# Tuning a nanobody against a ribonuclease P protein

An arginine near the target's C-terminus meets the starting nanobody in three ways: through backbone hydrogen bonding, against a tyrosine ring and in a salt bridge. The target is the protein component of ribonuclease P from an unclassified Candidatus Latescibacteria bacterium, possibly just one domain of it.

Target: MKGTLRSQRDIRRVLSEGNRKRGKTLDIRYRRAEQVRMAILVGRKHGNAVRRNRIKRRLREVWRKKRPYLSGTWEVLILPQRTARNGSVSQWDEELSDLLKSAGLMERNMVLRSP

Starting nanobody: QVQLQESGGGLVQPGGSLRLSCAASGTTVRFINMGWYRQAPGKERELVASIVTEKQYLYAESVEGRFTISRDNVKNTLYLQMNSLKPEDTAMYYCRDRFRDSWGQGTQVTVSS

Co-folded model of the target and the binder:
């Protein structure tokens, strides 16, 4: 699947060598890379597979809207905290924007166009 | 190792046009994730325009409709066509390879009567 971090080696590298920003309900890890790739790591504390996959699906939708505005080619891990269980898509959208901006990963005041 | 060289800057009157070029050498660059930035005196560098994908380009709100980013893969060159220039566009303009975080030396654009 395009744009997904799948390799355990690559995920471990972002976890161990990457930078961090922690929000109220979301934690991100990130490092500069050749292509934009993202993974959502939902721990077992968030519930069974159905519940974890629902969290992943909702966060992927949030990410999809922000990806074009990234300031460079980054590998990003999104790690929902326990408090994220009560979050809405709109709350995650705002929080992820704030995290990406504070990390210097997101461009501001931009308009997306087709050629 | 990539080396970026901007050219095409100069002094123009308000309403004028310039075409900036960024020649890349040392390796073939991927223009996906390349962009033009500018820095006015006393201000931080800001993104002006970038190629995000083959089908998505990003422009600063302040230049949208006036500036057009493009590329020539054969010449390994990125362009910025700047129309309807305003005094507020006065700045040093840089091209950047966002993957390598490589910058050119810049070309000055001055818009003044």
């Amino acid at each position: 699947m395009k744009g997904t971090l799948r390799s355990q080696r690559d995920i471990r590298r972002v976890l161990s060598e990457g930078n961090r920003k922690r929000g109220k309900t979301l934690d991100i890890r990130y490092r500069r890379a050749e292509q934009v790739r993202m993974a959502i790591l939902v721990g077992r504390k968030h519930g069974n597979a159905v519940r974890r996959n629902r969290i992943k699906r909702r966060l992927r939708e949030v990410w999809r809207k922000k990806r074009p505005y990234l300031s460079g080619t980054w590998e990003v891990l999104i790690l929902p905290q326990r408090t994220a269980r009560n979050g809405s898509v709109s709350q995650w959208d705002e929080e992820l924007s704030d995290l990406l901006k504070s990390a210097g990963l997101m461009e501001r005041n931009m308009v997306l166009r087709s050629p | 190792q990539v080396q970026l060289q901007e050219s095409g800057g100069g002094l123009v009157q308000p309403g004028g046009s310039l075409r900036l070029s960024c020649a890349a050498s040392g390796t073939t660059v991927r223009f996906i994730n390349m962009g033009w930035y500018r820095q006015a005196p006393g201000k931080e560098r800001e993104l002006v325009a970038s190629i995000v994908t083959e089908k998505q380009y990003l422009y600063a709100e302040s230049v949208e409709g006036r500036f057009t980013i493009s590329r020539d893969n054969v010449k390994n060159t990125l362009y910025l066509q700047m129309n309807s220039l305003k005094p507020e566009d006065t700045a040093m303009y840089y091209c950047r390879d966002r993957f390598r975080d490589s910058w050119g030396q810049g070309t000055q654009v001055t818009v003044s009567s």

All structures and binding changes here come from computation, and none has been observed experimentally. Numbering is sequential along each chain and follows no antibody scheme. Each variant edits the current lead, initially the starting nanobody, and is compared with it.

## 1. Leucine 58 to proline

The binder's Leu58, in CDR2, nestles against the target's Tyr69, Met110 and Leu112. With proline there, the model expects binding to fall sharply. It cannot place the binder reliably. Proline probably both fills this hydrophobic patch poorly and distorts the strand pairing with the target.

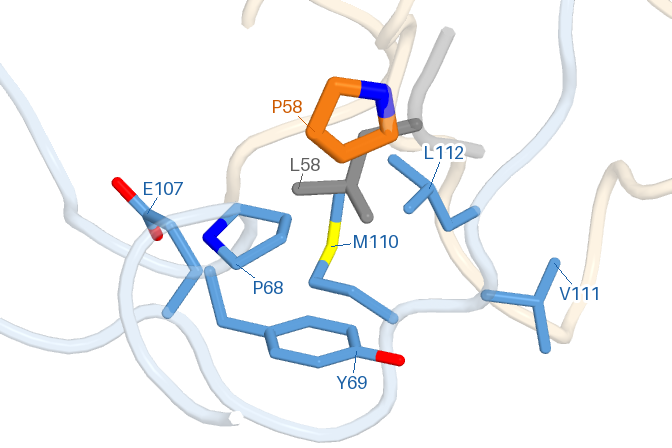
Leucine 58 to proline near the target's Tyr69, Met110 and Leu112, with the old side chain gray, the new one orange and target residues blue. Here and below, any dashes link polar atoms that lie close in one sampled model; the description keeps to bonds found in a majority of the models.

## 2. Phenylalanine 99 to tyrosine, aspartate 101 to serine

In CDR3, Phe99 rests on the target's Ala33 and Glu34, while Asp101 has no lasting contact. According to the structural model, the pair leaves binding essentially unaffected. Tyr99 shifts to the target's Gly72 and Thr73, Ser101 stays free, and the binder's Arg96 leaves the like-charged target Arg32. These changes may cancel or simply matter little.

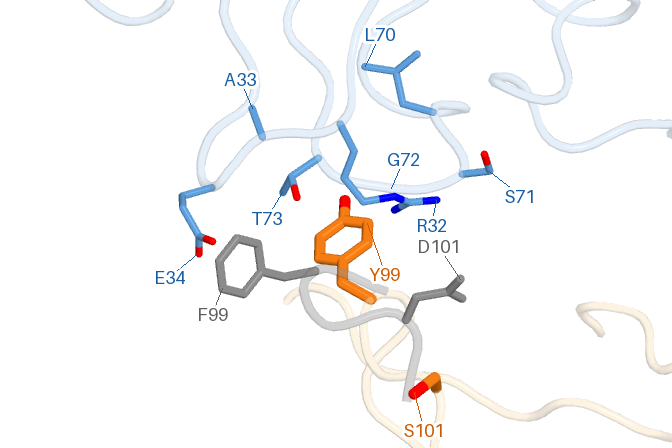
Phenylalanine 99 to tyrosine and aspartate 101 to serine, near the target's Arg32 to Glu34 and Leu70 to Thr73.

## 3. Arginine 98 to lysine

The binder's Arg98 hydrogen-bonds to the target's Arg32 and to the backbone of Leu70 and Ser71. The complex with lysine is likely tighter, so this becomes the current lead. Lys98 only grazes the target, including Glu107, but the binder's Arg96 gains a hydrogen bond to the Ser71 backbone. A slimmer cation may let the loop settle better, though the contacts don't fully explain the gain.

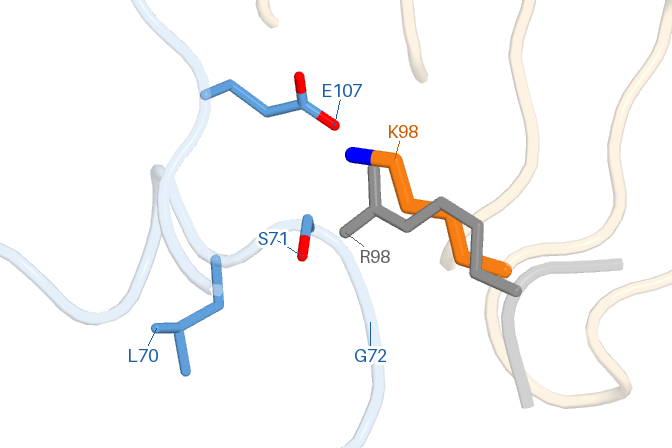
Arginine 98 to lysine beside the target's Leu70, Ser71, Gly72 and Glu107.

## 4. Tyrosine 57 to aspartate

The binder's Tyr57 pairs its backbone with the target's Arg113 and lays its ring on Pro115. In the computational screen, aspartate is predicted to weaken binding. The backbone bond survives, but the Pro115 contact goes, presumably because a short, charged side chain cannot cover a nonpolar ring.

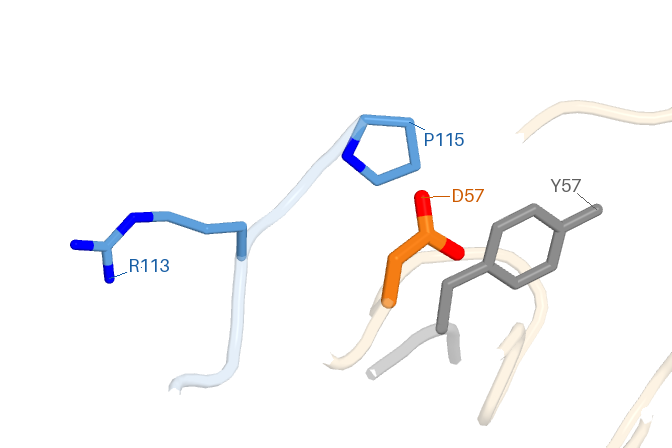
Tyrosine 57 to aspartate next to the target's Arg113 and Pro115.

## 5. Tyrosine 57 to glycine, tyrosine 59 to serine

Tyr57 covers the target's Pro115, while Tyr59 leans on its Arg113 and pairs backbones with its Val111. Given both edits, predicted binding drops steeply. The backbone bonds remain, but both ring contacts vanish, as does the salt bridge from the binder's Glu64 to Arg113. Strand pairing alone seems insufficient, although the blame can't be divided between the edits.

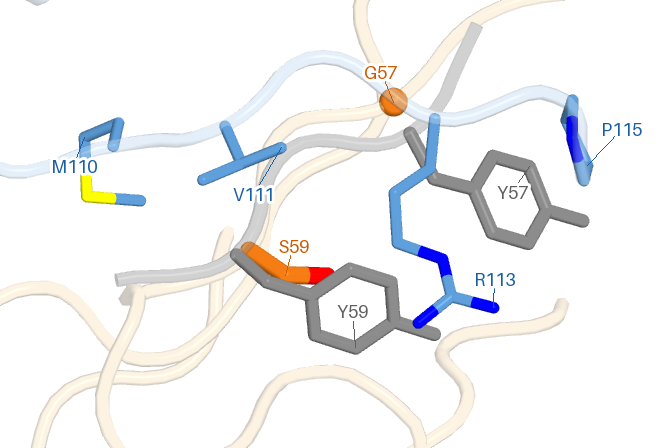
Tyrosine 57 to glycine and tyrosine 59 to serine, facing the target's Met110, Val111, Arg113 and Pro115.

## 6. Lysine 55 to alanine

The binder's Lys55 only brushes the target's Arg113, Ser114 and Pro115. Versus the current lead, the alanine variant is probably an equally good binder. Ala55 skims the same residues, suggesting that the lysine side chain adds little. The lead keeps lysine.

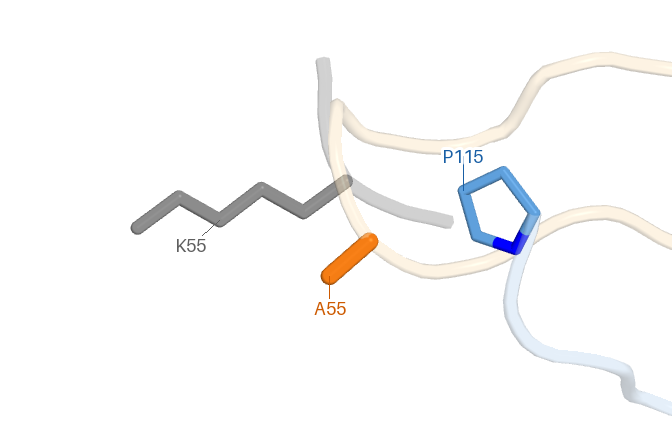
Lysine 55 to alanine near the target's Pro115.

## 7. Glutamine 56 to leucine, lysine 98 to arginine

Gln56 lies against the target's Leu112, and Lys98 lightly touches the target loop around Ser71. For these edits, the model expects binding to fall. Leu56 loses Leu112, and the binder's Ala60 slips off target Met110 as its Glu61 regains it. Arg98 recovers its hydrogen bonds, but variant 3 already favors lysine, so the reversion could explain the loss and leucine's role stays uncertain.

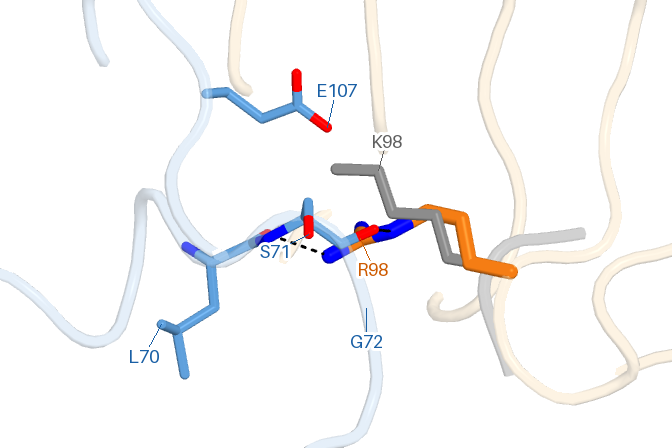
Lysine 98 to arginine beside the target's Leu70, Ser71, Gly72 and Glu107.

## 8. Tyrosine 59 to serine, arginine 96 to lysine

Tyr59 supports the target's Arg113, while Arg96 bonds to its Ser71 backbone and sits near its Arg32. According to the structural model, the pair decreases binding. Ser59 keeps only its backbone bond, and Lys96 disengages. The target's Glu107 gains a salt bridge from the binder's Lys98 but loses a hydrogen bond from its Tyr37. That bridge, plus some new packing by the binder's Tyr57 and Leu58, apparently cannot cover the losses.

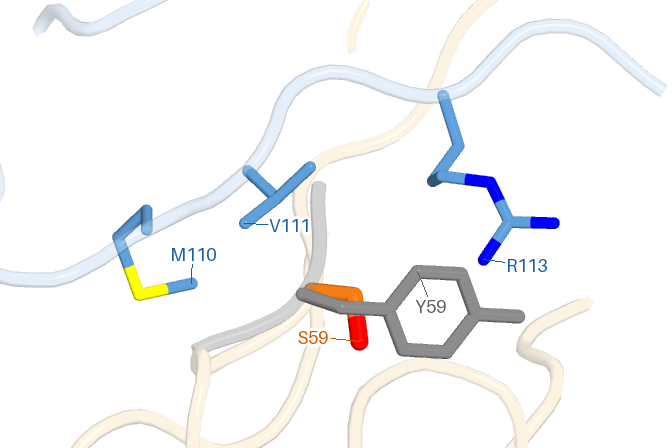
Tyrosine 59 to serine opposite the target's Met110, Val111 and Arg113.

## 9. Phenylalanine 99 to asparagine

In the current lead, Phe99 sits against the target's Thr73. The complex with asparagine is likely tighter, and the edit carries forward. Asn99 makes only glancing contact with Thr73, so no new interaction explains the result. A small polar residue may simply suit this polar loop better than an aromatic ring.

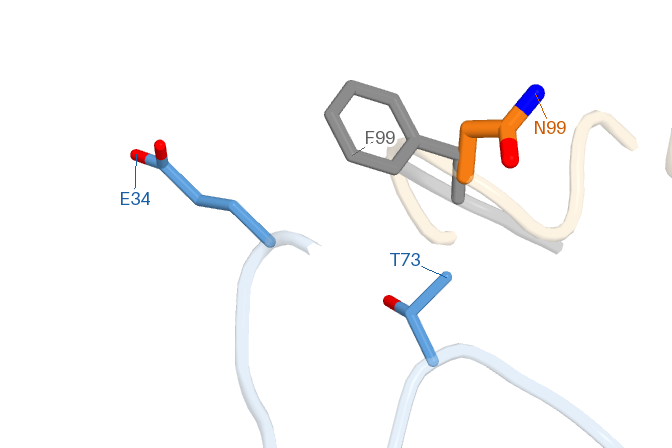
Phenylalanine 99 to asparagine near the target's Glu34 and Thr73.

## 10. Lysine 98 to methionine

Lys98 hovers by the target's Leu70 to Thr73 and Glu107. The screen predicts that methionine greatly weakens binding. Met98 settles on Gly72, and the binder's Arg96 loses its bond to Ser71. Methionine is roughly lysine's size but neutral, so positive charge probably matters near these backbone carbonyls and the acidic Glu107.

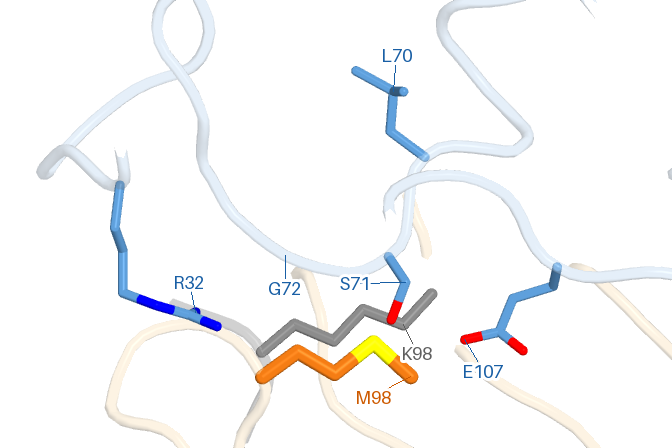
Lysine 98 to methionine among the target's Arg32, Leu70, Ser71, Gly72 and Glu107.

## 11. Tyrosine 59 to tryptophan

Tyr59 bonds to the target's Val111 backbone and flanks its Arg113. Given tryptophan, predicted binding drops. Trp59 keeps both interactions, so the contacts leave this unexplained. With serine also appearing only in losing variants, tyrosine's particular size and hydroxyl may fit best.

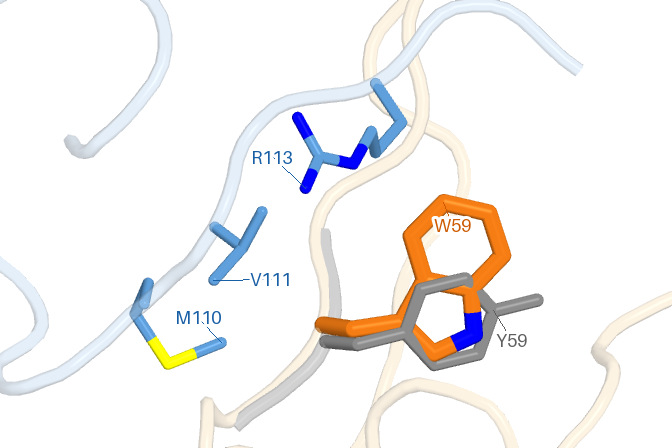
Tyrosine 59 to tryptophan opposite the target's Met110, Val111 and Arg113.

## 12. Tyrosine 57 to leucine

Tyr57 still holds the target's Arg113 backbone and covers its Pro115. The leucine variant probably binds as well as the current lead, which keeps tyrosine. Leu57 retains the backbone bond and contacts Ser114 and Pro115. Since aspartate and glycine both lose Pro115, the need seems to be nonpolar bulk, aromatic or not.

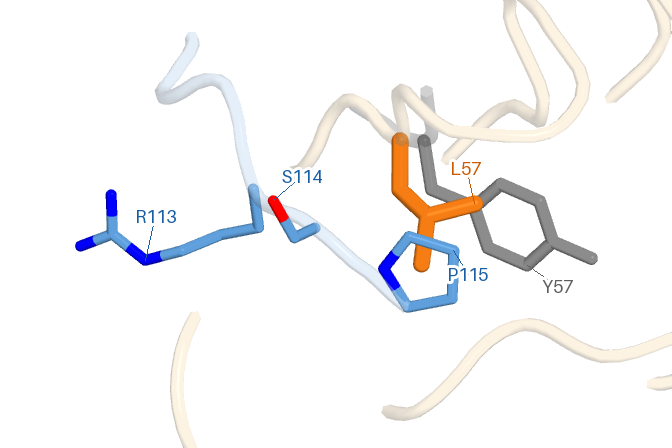
Tyrosine 57 to leucine along the target's Arg113, Ser114 and Pro115.

## 13. Lysine 55 to glycine

Lys55 remains on the fringe of the target's Arg113 to Pro115. For glycine, the model expects binding to hold, and the lead is unchanged. Gly55 makes the same faint contacts. As with alanine, the side chain looks dispensable.

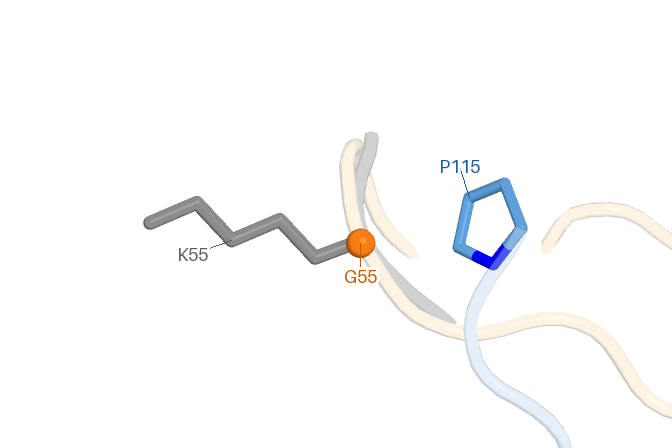
Lysine 55 to glycine near the target's Pro115.

## 14. Leucine 58 to serine

Leu58 fills the patch formed by the target's Tyr69, Met110 and Leu112. According to the structural model, serine decreases binding drastically. As with proline, no trustworthy binding arrangement emerges. Serine fits readily into strands, so losing leucine's hydrophobic packing is the likeliest shared cause.

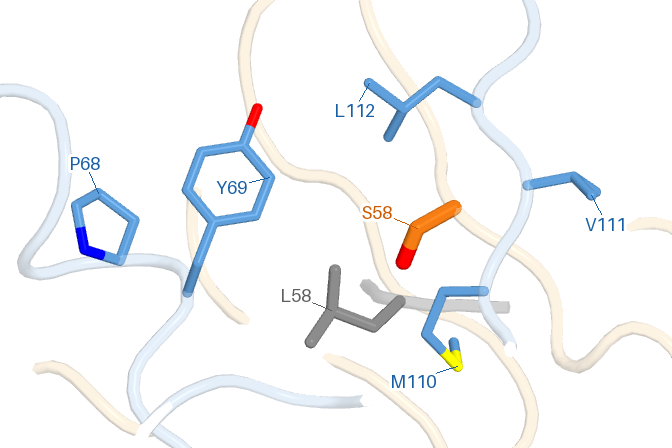
Leucine 58 to serine facing the target's Pro68, Tyr69, Met110, Val111 and Leu112.

## 15. Glutamate 54 to glutamine

The binder's Glu54 just reaches the target's Pro115. The complex with glutamine is likely no tighter or looser, so glutamate stays. Gln54 is equally marginal, and the binder's Glu61 loses a contact with target Val111 at no apparent cost. Charge seems unimportant at this edge position.

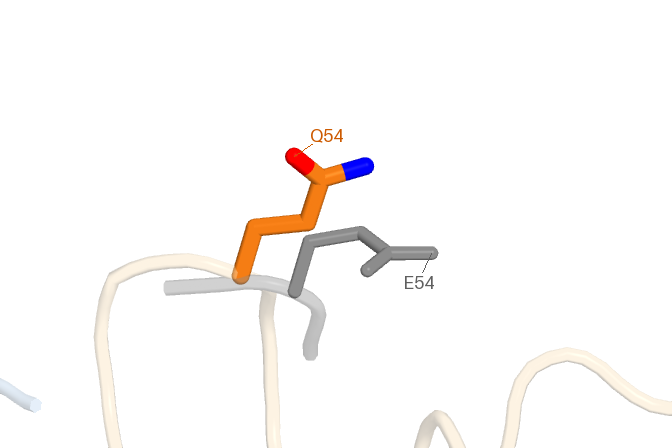
Glutamate 54 to glutamine, with no target residue close enough to draw.

## 16. Arginine 30 to asparagine, aspartate 101 to phenylalanine

Arg30, in CDR1, has no persistent target contact, and Asp101 only grazes the target's Arg32. The screen predicts that the pair strengthens binding, and both edits are kept. Asn30 stays clear, while Phe101 tucks against the target's Arg32, Gly72, Thr73 and Trp74. The binder's Lys98 now contacts Ser71 and its Asn99 backbone bonds to Thr73, though its Arg96 loses the Ser71 bond.

An aromatic ring suits arginine and tryptophan neighbors, and it offers far more surface than the serine in variant 2. Still, neither edit is tested alone, so the credit belongs to the pair.

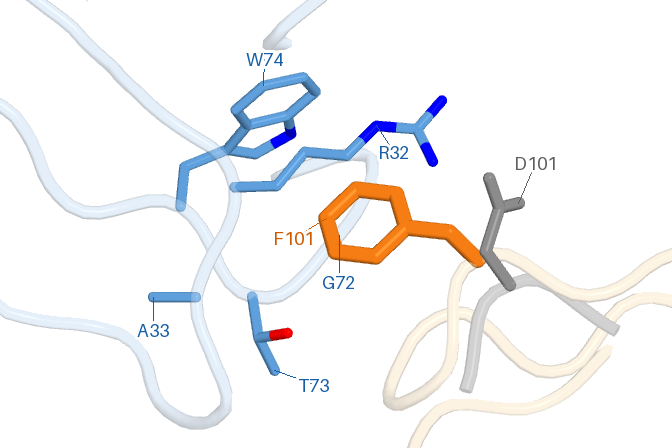
Aspartate 101 to phenylalanine among the target's Arg32, Ala33, Gly72, Thr73 and Trp74.

## What this target wants

The best design is variant 16, carrying Asn30, Lys98, Asn99 and Phe101. It is predicted to bind far better than the starting nanobody, with a confidently modelled interface.

Final nanobody: QVQLQESGGGLVQPGGSLRLSCAASGTTVNFINMGWYRQAPGKERELVASIVTEKQYLYAESVEGRFTISRDNVKNTLYLQMNSLKPEDTAMYYCRDKNRFSWGQGTQVTVSS

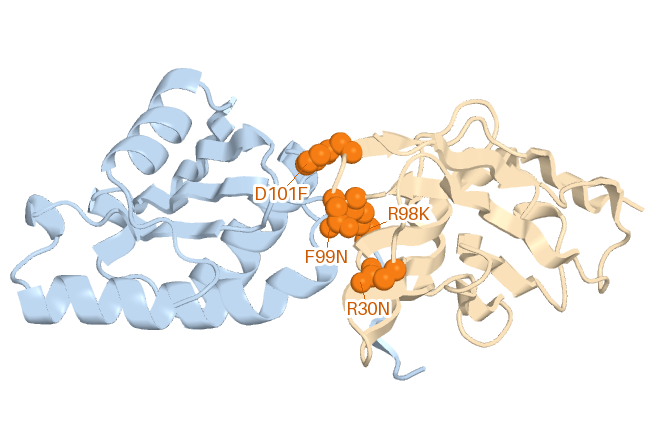
The final complex, with the target pale blue, the binder pale orange and side chains that differ from the start as orange spheres.

The predictions favor a binder whose residues 57, 59 and 61 pair backbones with the target's Arg113, Val111 and Asn109, supported by well-fitting side chains. That means leucine at 58 for the hydrophobic patch, tyrosine or leucine at 57 over Pro115, and tyrosine at 59 beside Arg113. The binder's Glu64 salt bridge and its Tyr37 and Leu47 contacts also feature in the final model, but are never edited.

In CDR3, the predictions favor lysine at 98, asparagine at 99 and, in combination with Asn30, phenylalanine at 101 against the target's Arg32 and Trp74. Binder positions 54 and 55 look tolerant. The edits to avoid, by these predictions, are proline or serine at 58, aspartate at 57, tryptophan at 59, stripping both tyrosine rings at once, and replacing the charge at 98 with methionine.